The site on this target, a DUF3168 domain-containing protein from Pseudomonadota, poses a problem of mixed chemistry. Its strands expose a tryptophan and leucines next to arginines, a histidine and a glutamate, so a binder has to cover a greasy surface without stranding the polar groups beside it. Our starting point is a helical minibinder of 92 residues.

Target sequence: MAEADIIGAIVAVLKADADVVAEVGQNVFGGELPKDVASTGPIRCVLVQPSGGVSLAAGTFSETDTQRFDLYAYGQTLIEANGLRSLCRRALTGVRRQLAAGCLIHWIEPAGGFATGRDPDTAWPFAFQSFQVLHALKEV

Starting binder: SMTAEEIIQELFDAFEAGKTKEEVMEMLEKHIDAGAVKTPEEAEAMLYVLIDKGFELHQKLKGDGGLQKEFIEVFLALNLILMIAEKELENQ

Computed backbone of the complex, before any changes:
């Protein structure tokens, strides 16, 4: 049975949110920023990366898993980047039993606080937050 | 008869009172066997209730990480029971 593509599912949730789309259009990326985007200077966009997986809960027949992912919200200023992070947080934490990109998501929650800074490679202002997602283990 | 909300609350109350995962699972299975869900739509409605109340209890337990992890295992087991029931009802 194929494992669920959680990063793809999270990207799909964000791209379906009207407030996020109003800020970044379709500039929500999984894994890494595209080279042409990274070379042009800071734009409002979102990057979603895996930060570490949690194994399936022991002792269950569960088709669910808990994974952690990292979100980077970018903007031209730290304030703009953090505002985008806040919109993403609202969109993600509002999810209840949602099918996205073949993954059934039960819920998403923050996995800690957030941070702001400048990307060491691109110097782009960003706001960072980790999340934990509870989801079905296999595609539905 | 009990509503989906009352059933899920009964299960979560039992968990908080110290019942094992297996005991809570049996409670749900007995409700299903007694006709608590008759259509795939009713099973799905109970799944939404399970998720809403489950997230609420998960948040309540954040100060007790061991109990919170135990709850997630119970939640996932109950979710699976209802998803199987939903699929079985679809195949009737």
């Amino acid at each position: 049975m194929a494992e669920a593509d959680i990063i793809g599912a999270i990207v799909a949730v964000l791209k379906a949110d009207a407030d996020v789309v109003a800020e970044v259009g379709q500039n929500v990326f999984g894994g890494e920023l595209p080279k042409d985007v990274a070379s042009t200077g800071p734009i409002r966009c979102v990057l979603v990366q895996p930060s570490g997986g949690v194994s399936l809960a022991a002792g269950t027949f569960s088709e669910t898993d808990t994974q952690r992912f990292d979100l980077y919200a970018y903007g031209q200023t730290l304030i703009e980047a953090n505002g985008l992070r806040s919109l993403c947080r609202r969109a993600l934490t509002g999810v209840r039993r949602q099918l996205a990109a073949g993954c059934l998501i039960h819920w998403i929650e923050p996995a800690g606080g957030f941070a702001t800074g400048r990307d060491p490679d691109t110097a782009w202002p960003f706001a960072f937050q980790s999340f934990q997602v509870l989801h079905a283990l296999k595609e539905v | 008869s009990m509503t989906a909300e009352e059933i899920i609350q009964e299960l979560f109350d039992a968990f908080e009172a110290g019942k094992t995962k297996e005991e809570v699972m049996e409670m749900l299975e007995k409700h299903i066997d007694a006709g608590a869900v008759k259509t795939p739509e009713e099973a799905e409605a109970m799944l939404y209730v399970l998720i809403d109340k489950g997230f609420e209890l998960h948040q309540k337990l954040k100060g007790d990480g061991g109990l919170q992890k135990e709850f997630i295992e119970v939640f996932l087991a109950l979710n699976l029971i209802l998803m199987i029931a939903e699929k079985e009802l679809e195949n009737q």

All structures and binding outcomes here are computed, not measured. The binder presents helices 3 and 4 to the target, chiefly to R96, R97, H106, W107, E109 and L134. Each variant is compared with the reference, the leading design at that point. Substitutions always refer to the binder.

Should I72E be made, predicted recognition of the target deteriorates sharply. In the reference, I72 on helix 4 lies against the target's W107, whereas the variant cannot be placed reliably. A carboxylate is costly to strip of water, and presumably gets little in return against the indole.

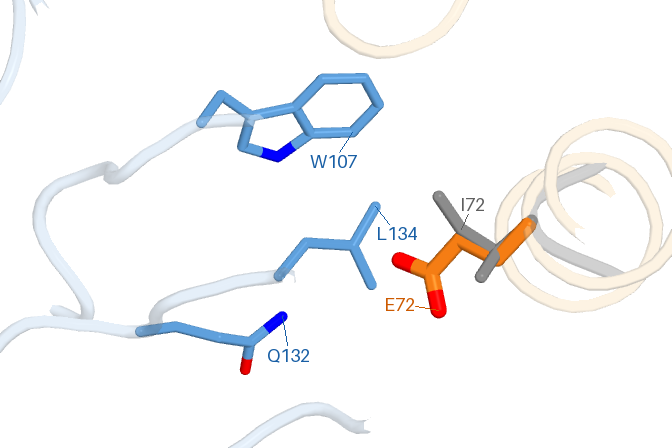
I72E overlaid on the reference pose near target W107, Q132 and L134, with the old side chain gray, the new one orange and target residues blue. The close-ups each come from a single predicted structure, whose polar contacts are dashed; a bond that most other predictions lack is treated as absent in the text.

For A45E, the predicted call is reduced binding. Neither alanine nor glutamate at this helix 3 position makes a lasting contact with the target, so the interface does not explain the loss.

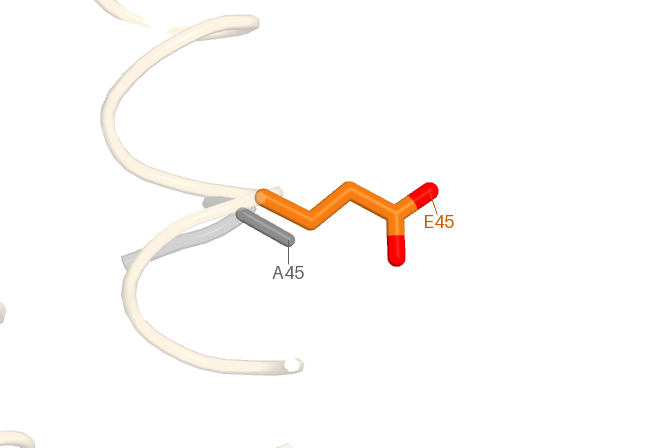
A45E, with no target residue near enough to be drawn.

Checked in silico, V24I with L50F and E73L looks like a downgrade. None of the new side chains, on helices 2, 3 and 4 respectively, holds on to the target, yet the binder shifts. Its L47 and I51 leave target R97, and its H58 leaves W107, while its Y48 reaches H106 and its D52 pairs with R97. Altered packing within the binder may be responsible, but we cannot single out a substitution.

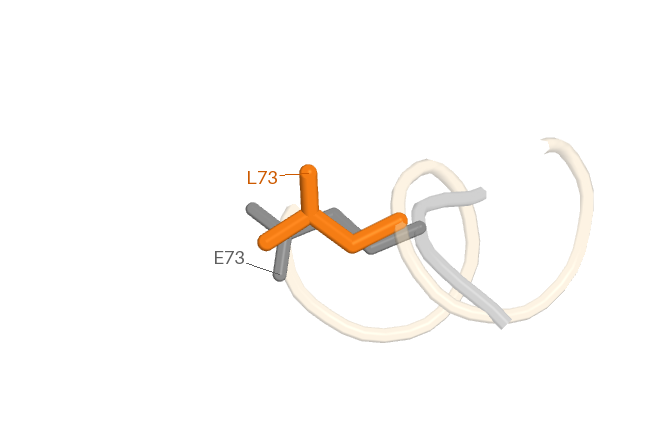
E73L, with the old binder overlaid on the new pose and no target residue in range.

By the calculation, E73D appears to be neutral. The glutamate only grazes target T60, and the shorter aspartate has no regular partner. Nearby, binder L76 trades target T64 for D65. That glancing contact seems dispensable, and the reference stays as it is.

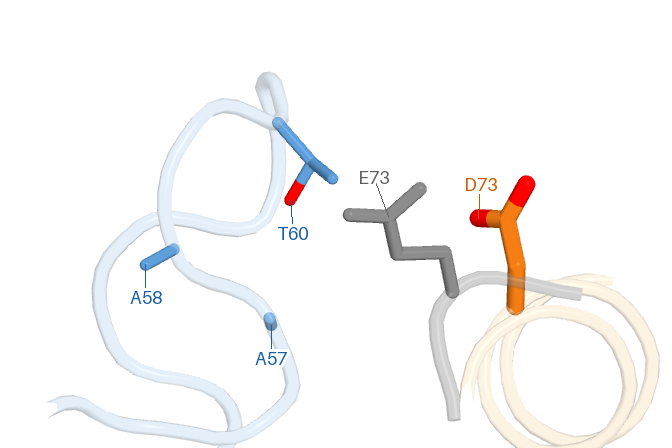
E73D beside target A57, A58 and T60.

With D52Y, recognition of the target is predicted to improve. The aspartate on helix 3 hardly reaches target R96, while the tyrosine rests against it. An arginine offers a long aliphatic stem and a flat guanidinium as well as a charge, and a ring can plausibly make use of that surface. This variant becomes the reference.

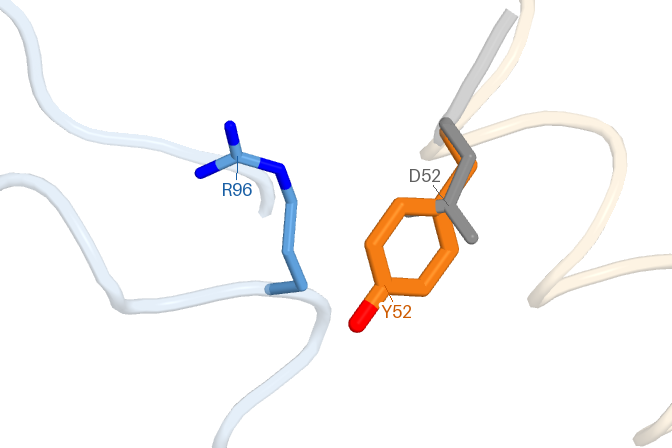
D52Y next to target R96.

The predicted call on L76R is a severe loss of binding. The helix 4 leucine sits against target T64 and L134, and with arginine there is no dependable model of the complex. A long, charged side chain probably fits poorly where a compact hydrocarbon meets another leucine.

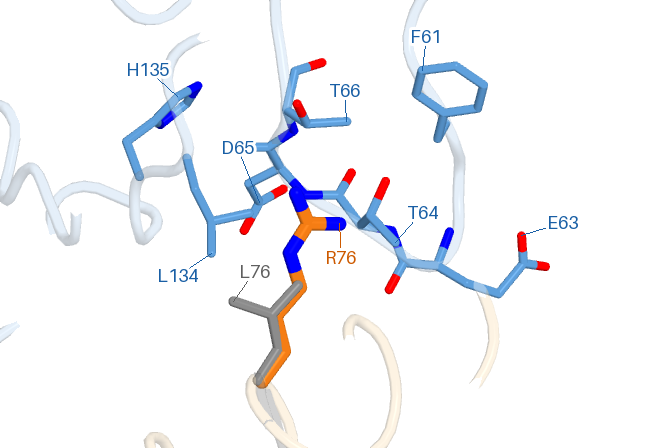
L76R overlaid on the reference pose, near target E63, T64, D65 and L134.

In silico, Y52F together with F75M and E86K looks like a major downgrade, and no trustworthy pose emerges. In the reference, Y52 contacts target R96, F75 spans H106, W107 and L134, and E86 forms a salt bridge with R97. Losing the central ring at 75 could be costly, as could facing an arginine with lysine, but these effects cannot be separated from each other or from the loss of the tyrosine hydroxyl.

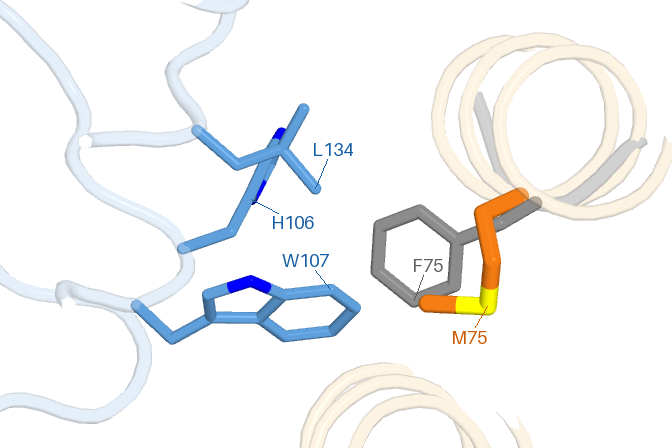
F75M overlaid on the reference pose, by target H106, W107 and L134.

H58Y appears, computationally, to compromise binding badly. The histidine on helix 3 leans on target W107 and hydrogen-bonds to E109, and the variant has no convincing bound arrangement. Tyrosine could in principle do both jobs, though its hydroxyl reaches farther, which this particular binder may not accommodate.

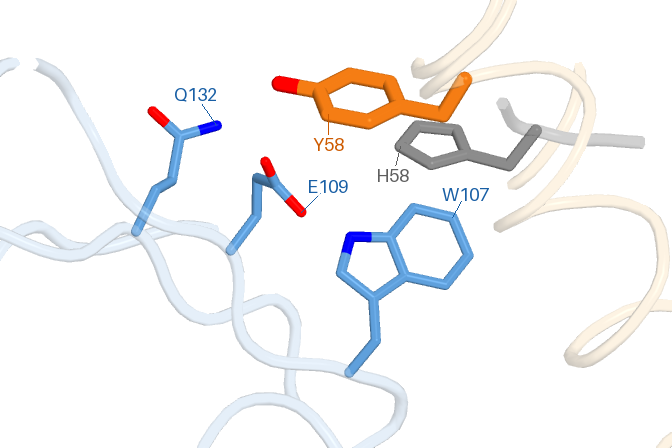
H58Y with target W107, E109 and Q132.

Should E73P be made, modelled recognition falls steeply, leaving no reliable placement. E73 has no persistent target contact in the current reference, so the likely cause is the backbone. Proline lacks the amide hydrogen that a helix needs and could distort helix 4 right beside I72, F75 and L76.

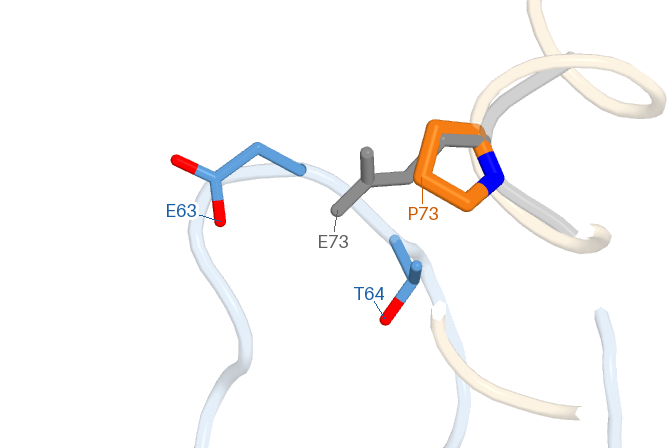
E73P overlaid on the reference pose, near target E63 and T64.

For F55E combined with I72V and E73L, the predicted call is greatly reduced binding. The binder adopts a different pose. F55 had covered target R96 and W107, but the glutamate instead forms a salt bridge with R97. V72 loses the isoleucine's hold on W107 and L134, and L73 only brushes W107. The new ion pair evidently does not make up for the combined changes, perhaps because the tryptophan loses so much cover.

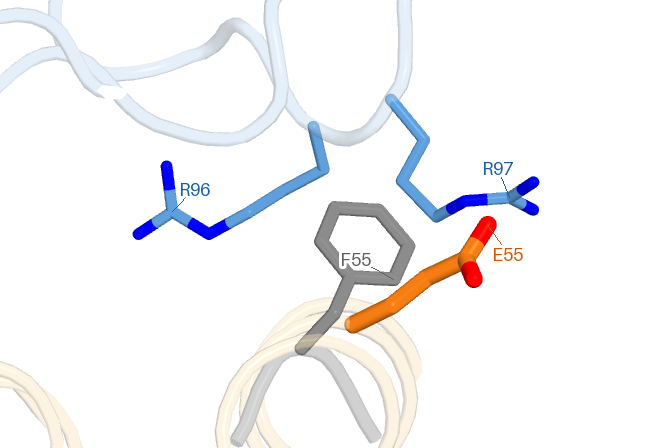
F55E near target R96 and R97, with the old binder overlaid on the new pose.

Modelled on its own, E86D looks like a downgrade. The helix 4 glutamate makes a salt bridge with target R97, and the aspartate makes no sustained contact. The charge is unchanged, so the missing methylene probably leaves the carboxylate out of reach.

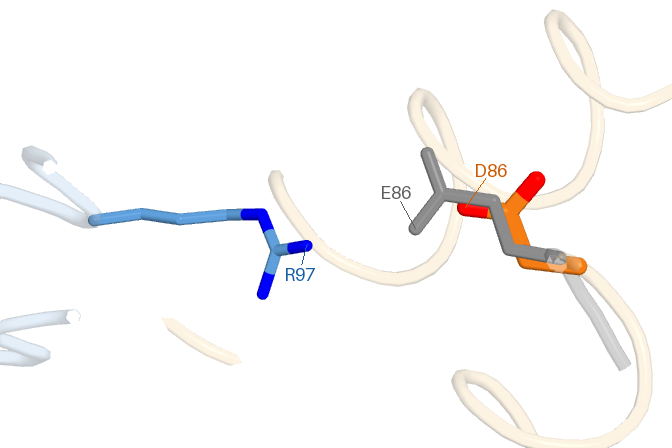
E86D and target R97.

According to the model, I72F appears to compromise binding heavily. The phenylalanine keeps the isoleucine's contacts with target W107 and L134 and adds L56, but its neighbours pay for it. Binder F75 loses target H106, L76 loses L134, and M83 moves from L104 to E63, while Y48 picks up R96. I read this as a ring too bulky for the space, levering helix 4 off its other partners.

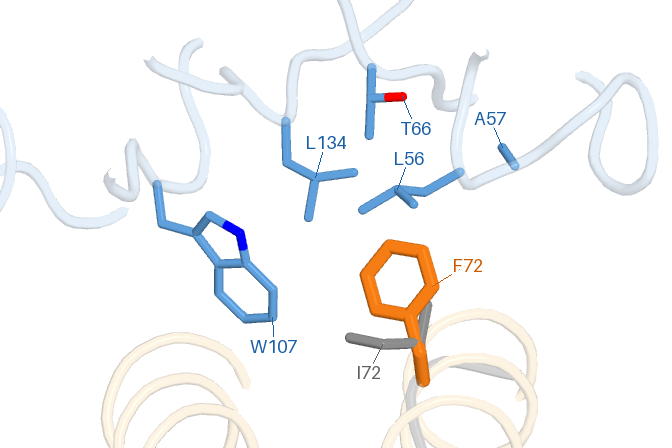
I72F among target L56, W107 and L134, with the old binder overlaid on the new pose.

With F55H, recognition is expected to deteriorate. Histidine keeps the phenylalanine's contacts with target R96 and W107, extends to E109, and hydrogen-bonds to both R96 and E109. These bonds may merely replace ones made to water, while the smaller, more polar ring offers the tryptophan less hydrophobic surface.

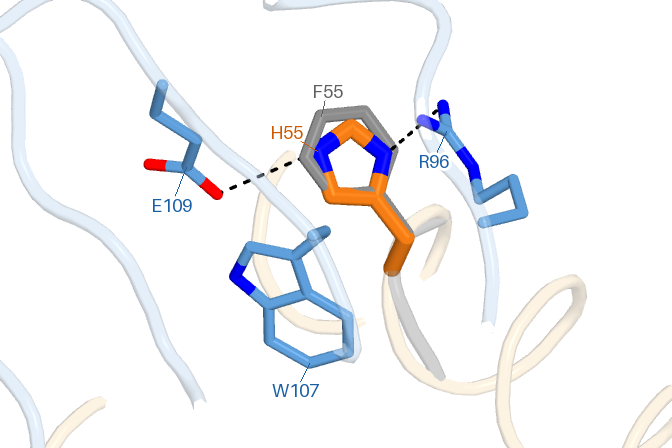
F55H with target R96, W107 and E109, the old binder overlaid on the new pose.

For L47Q with I51D and H58Y, all on helix 3, the predicted call is enhanced binding. L47 simply lay against target R97, and the glutamine keeps that contact while adding a hydrogen bond. I51 touched R96, R97 and H106. The aspartate gives up R96 but forms a salt bridge with R97 and a hydrogen bond with H106. Y58 preserves the histidine's contact with W107 and its bond to E109, and also lies along that glutamate. Binder N79 now bonds to target R97 and touches H106, while binder E44 and E86 lose their salt bridges to R97.

The arginine thus acquires a new set of polar partners, which plausibly suit it better than hydrocarbon did. H58Y alone fared very poorly in this same reference, so its effect depends on its companions, although we cannot apportion the gain. All three substitutions carry forward into the new reference.

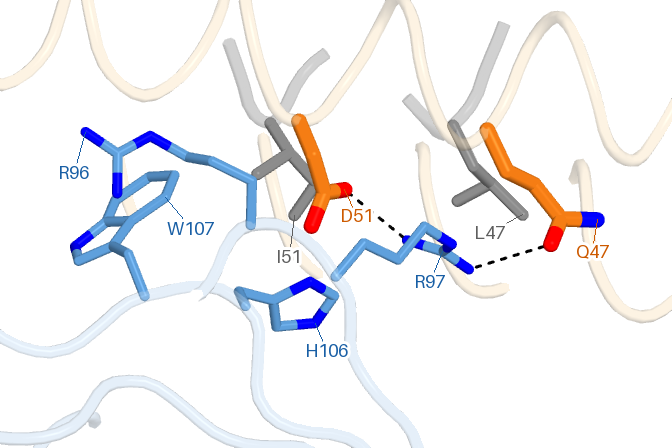
I51D and L47Q with target R96, R97, H106 and W107.

Checked in silico, P40A with V49I and L76R looks like a steep downgrade, with no credible pose. P40 and V49 on helix 3 have no regular target contacts, whereas L76 sits on target L134. L76R was very damaging by itself earlier, which makes it the main suspect without clearing the other two.

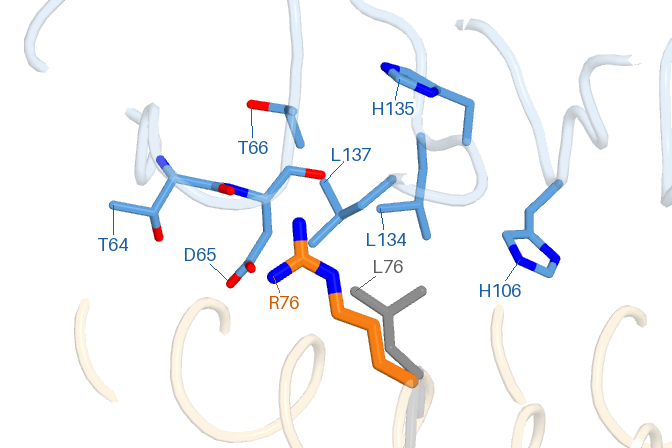
L76R overlaid on the reference pose, near target D65, H106, L134 and H135.

By the calculation, F55I with K69N and I72H appears to compromise binding severely, and the binder cannot be positioned with any certainty. K69 only skims target D65, but F55 and I72 both contact W107. Removing the ring from one and making the other polar could undermine the cover of that tryptophan from both helices at once.

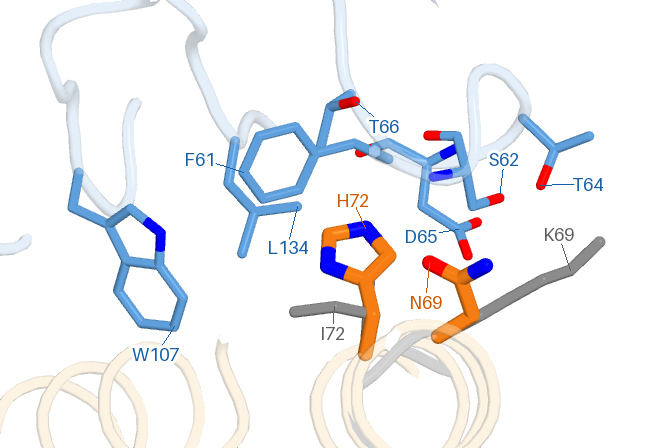
I72H and K69N overlaid on the reference pose, near target D65, W107 and L134.

Should Q59N, E73N and N79H be made together, predicted recognition deteriorates markedly. The pose shifts, bringing binder K69 against target L56. Position 59 loses its faint contact with target E109, and N73 just brushes L56, A57 and A58. H79 still meets target H106 but lacks the asparagine's hydrogen bond to R97. That missing bond is a plausible contributor, though it is not tested alone.

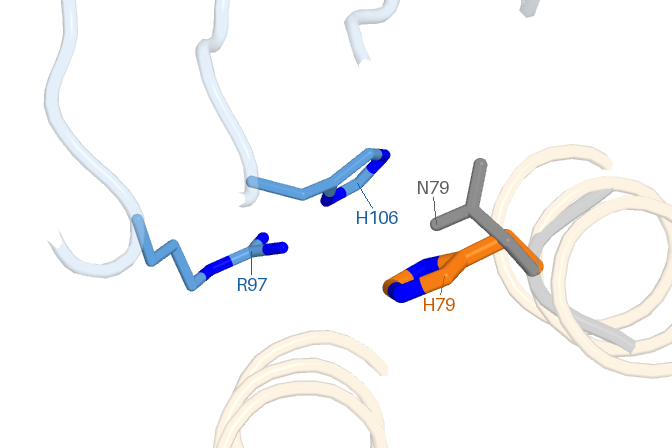
N79H by target R97 and H106, with the old binder overlaid on the new pose.

The predicted call on I72L is essentially no change in binding. Leucine keeps the contact with target W107 and drops the one with L134. Set beside glutamate and phenylalanine, this suggests that the position needs an aliphatic side chain of about this size, with some freedom in branching. The reference keeps its isoleucine.

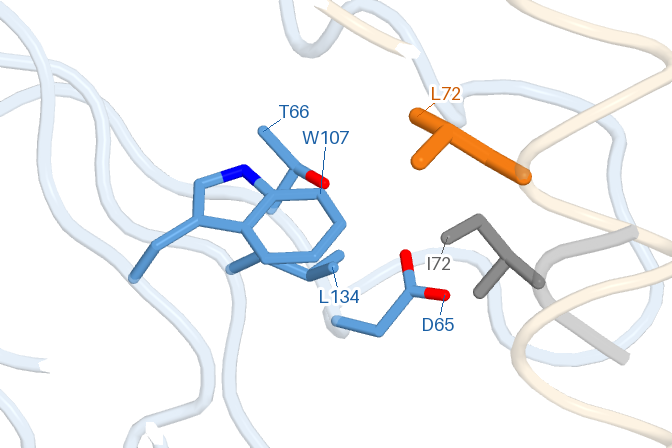
I72L with target D65, T66, W107 and L134.

In silico, F55E with F75Y and L76I looks like a large downgrade, again without a dependable pose. The original residues together cover target R96, H106, W107 and L134. A charge, an added hydroxyl and a change of branching all arrive in this largely nonpolar contact, and any of them could contribute.

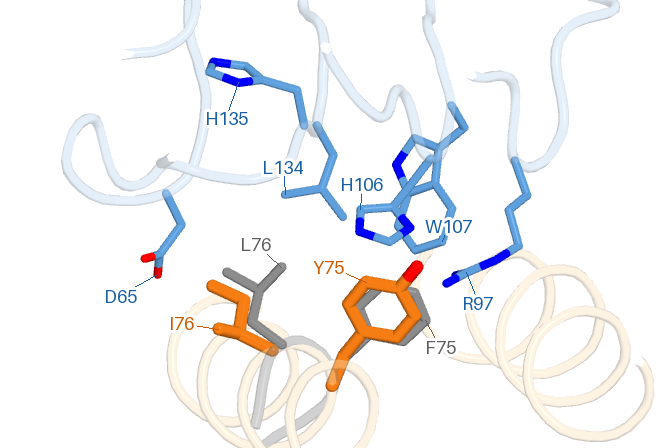
F75Y and L76I overlaid on the reference pose, near target H106, W107 and L134.

The best design overall carries L47Q, I51D, D52Y and H58Y. It is predicted to bind far better than the starting binder, and its interface is modelled with confidence.

Final binder: SMTAEEIIQELFDAFEAGKTKEEVMEMLEKHIDAGAVKTPEEAEAMQYVLDYKGFELYQKLKGDGGLQKEFIEVFLALNLILMIAEKELENQ

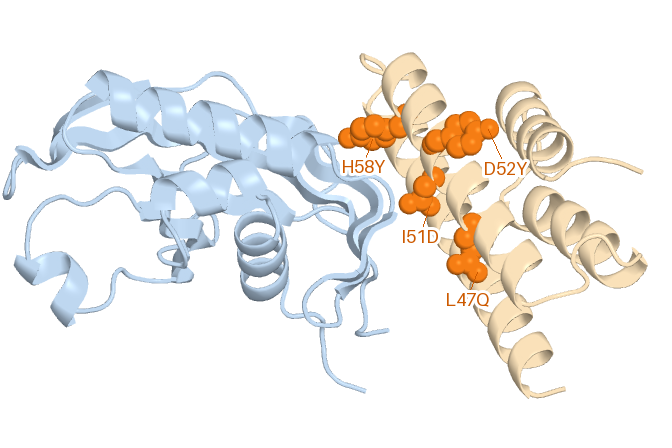
The final complex, with the target pale blue, the binder pale orange and the side chains that differ from the start as orange spheres.

What the predictions favor against this target is nonpolar cover for its W107 and L134, next to well-placed polar partners for its R97, H106 and E109. On the binder, the cover comes from phenylalanines at 55 and 75, isoleucine or leucine at 72, and leucine at 76, although F75 is only ever changed alongside other residues. Binder M83 extends it to target L104 and V140. Around target R97, the favored arrangement is Q47, D51 and N79 as polar partners, with Y48 alongside. Tyrosine at 58 bridges target W107 and E109, but is supported only in company with Q47 and D51. Tyrosine at 52 helps when introduced, though it is not among the final model's main contacts.

The predictions argue against charge at 72 or 76, a bulky ring at 72, a polar replacement for F55, and proline at 73 within helix 4. They also warn against shortening an acid that has to reach target R97, and against assuming that added hydrogen bonds will repay lost hydrophobic surface.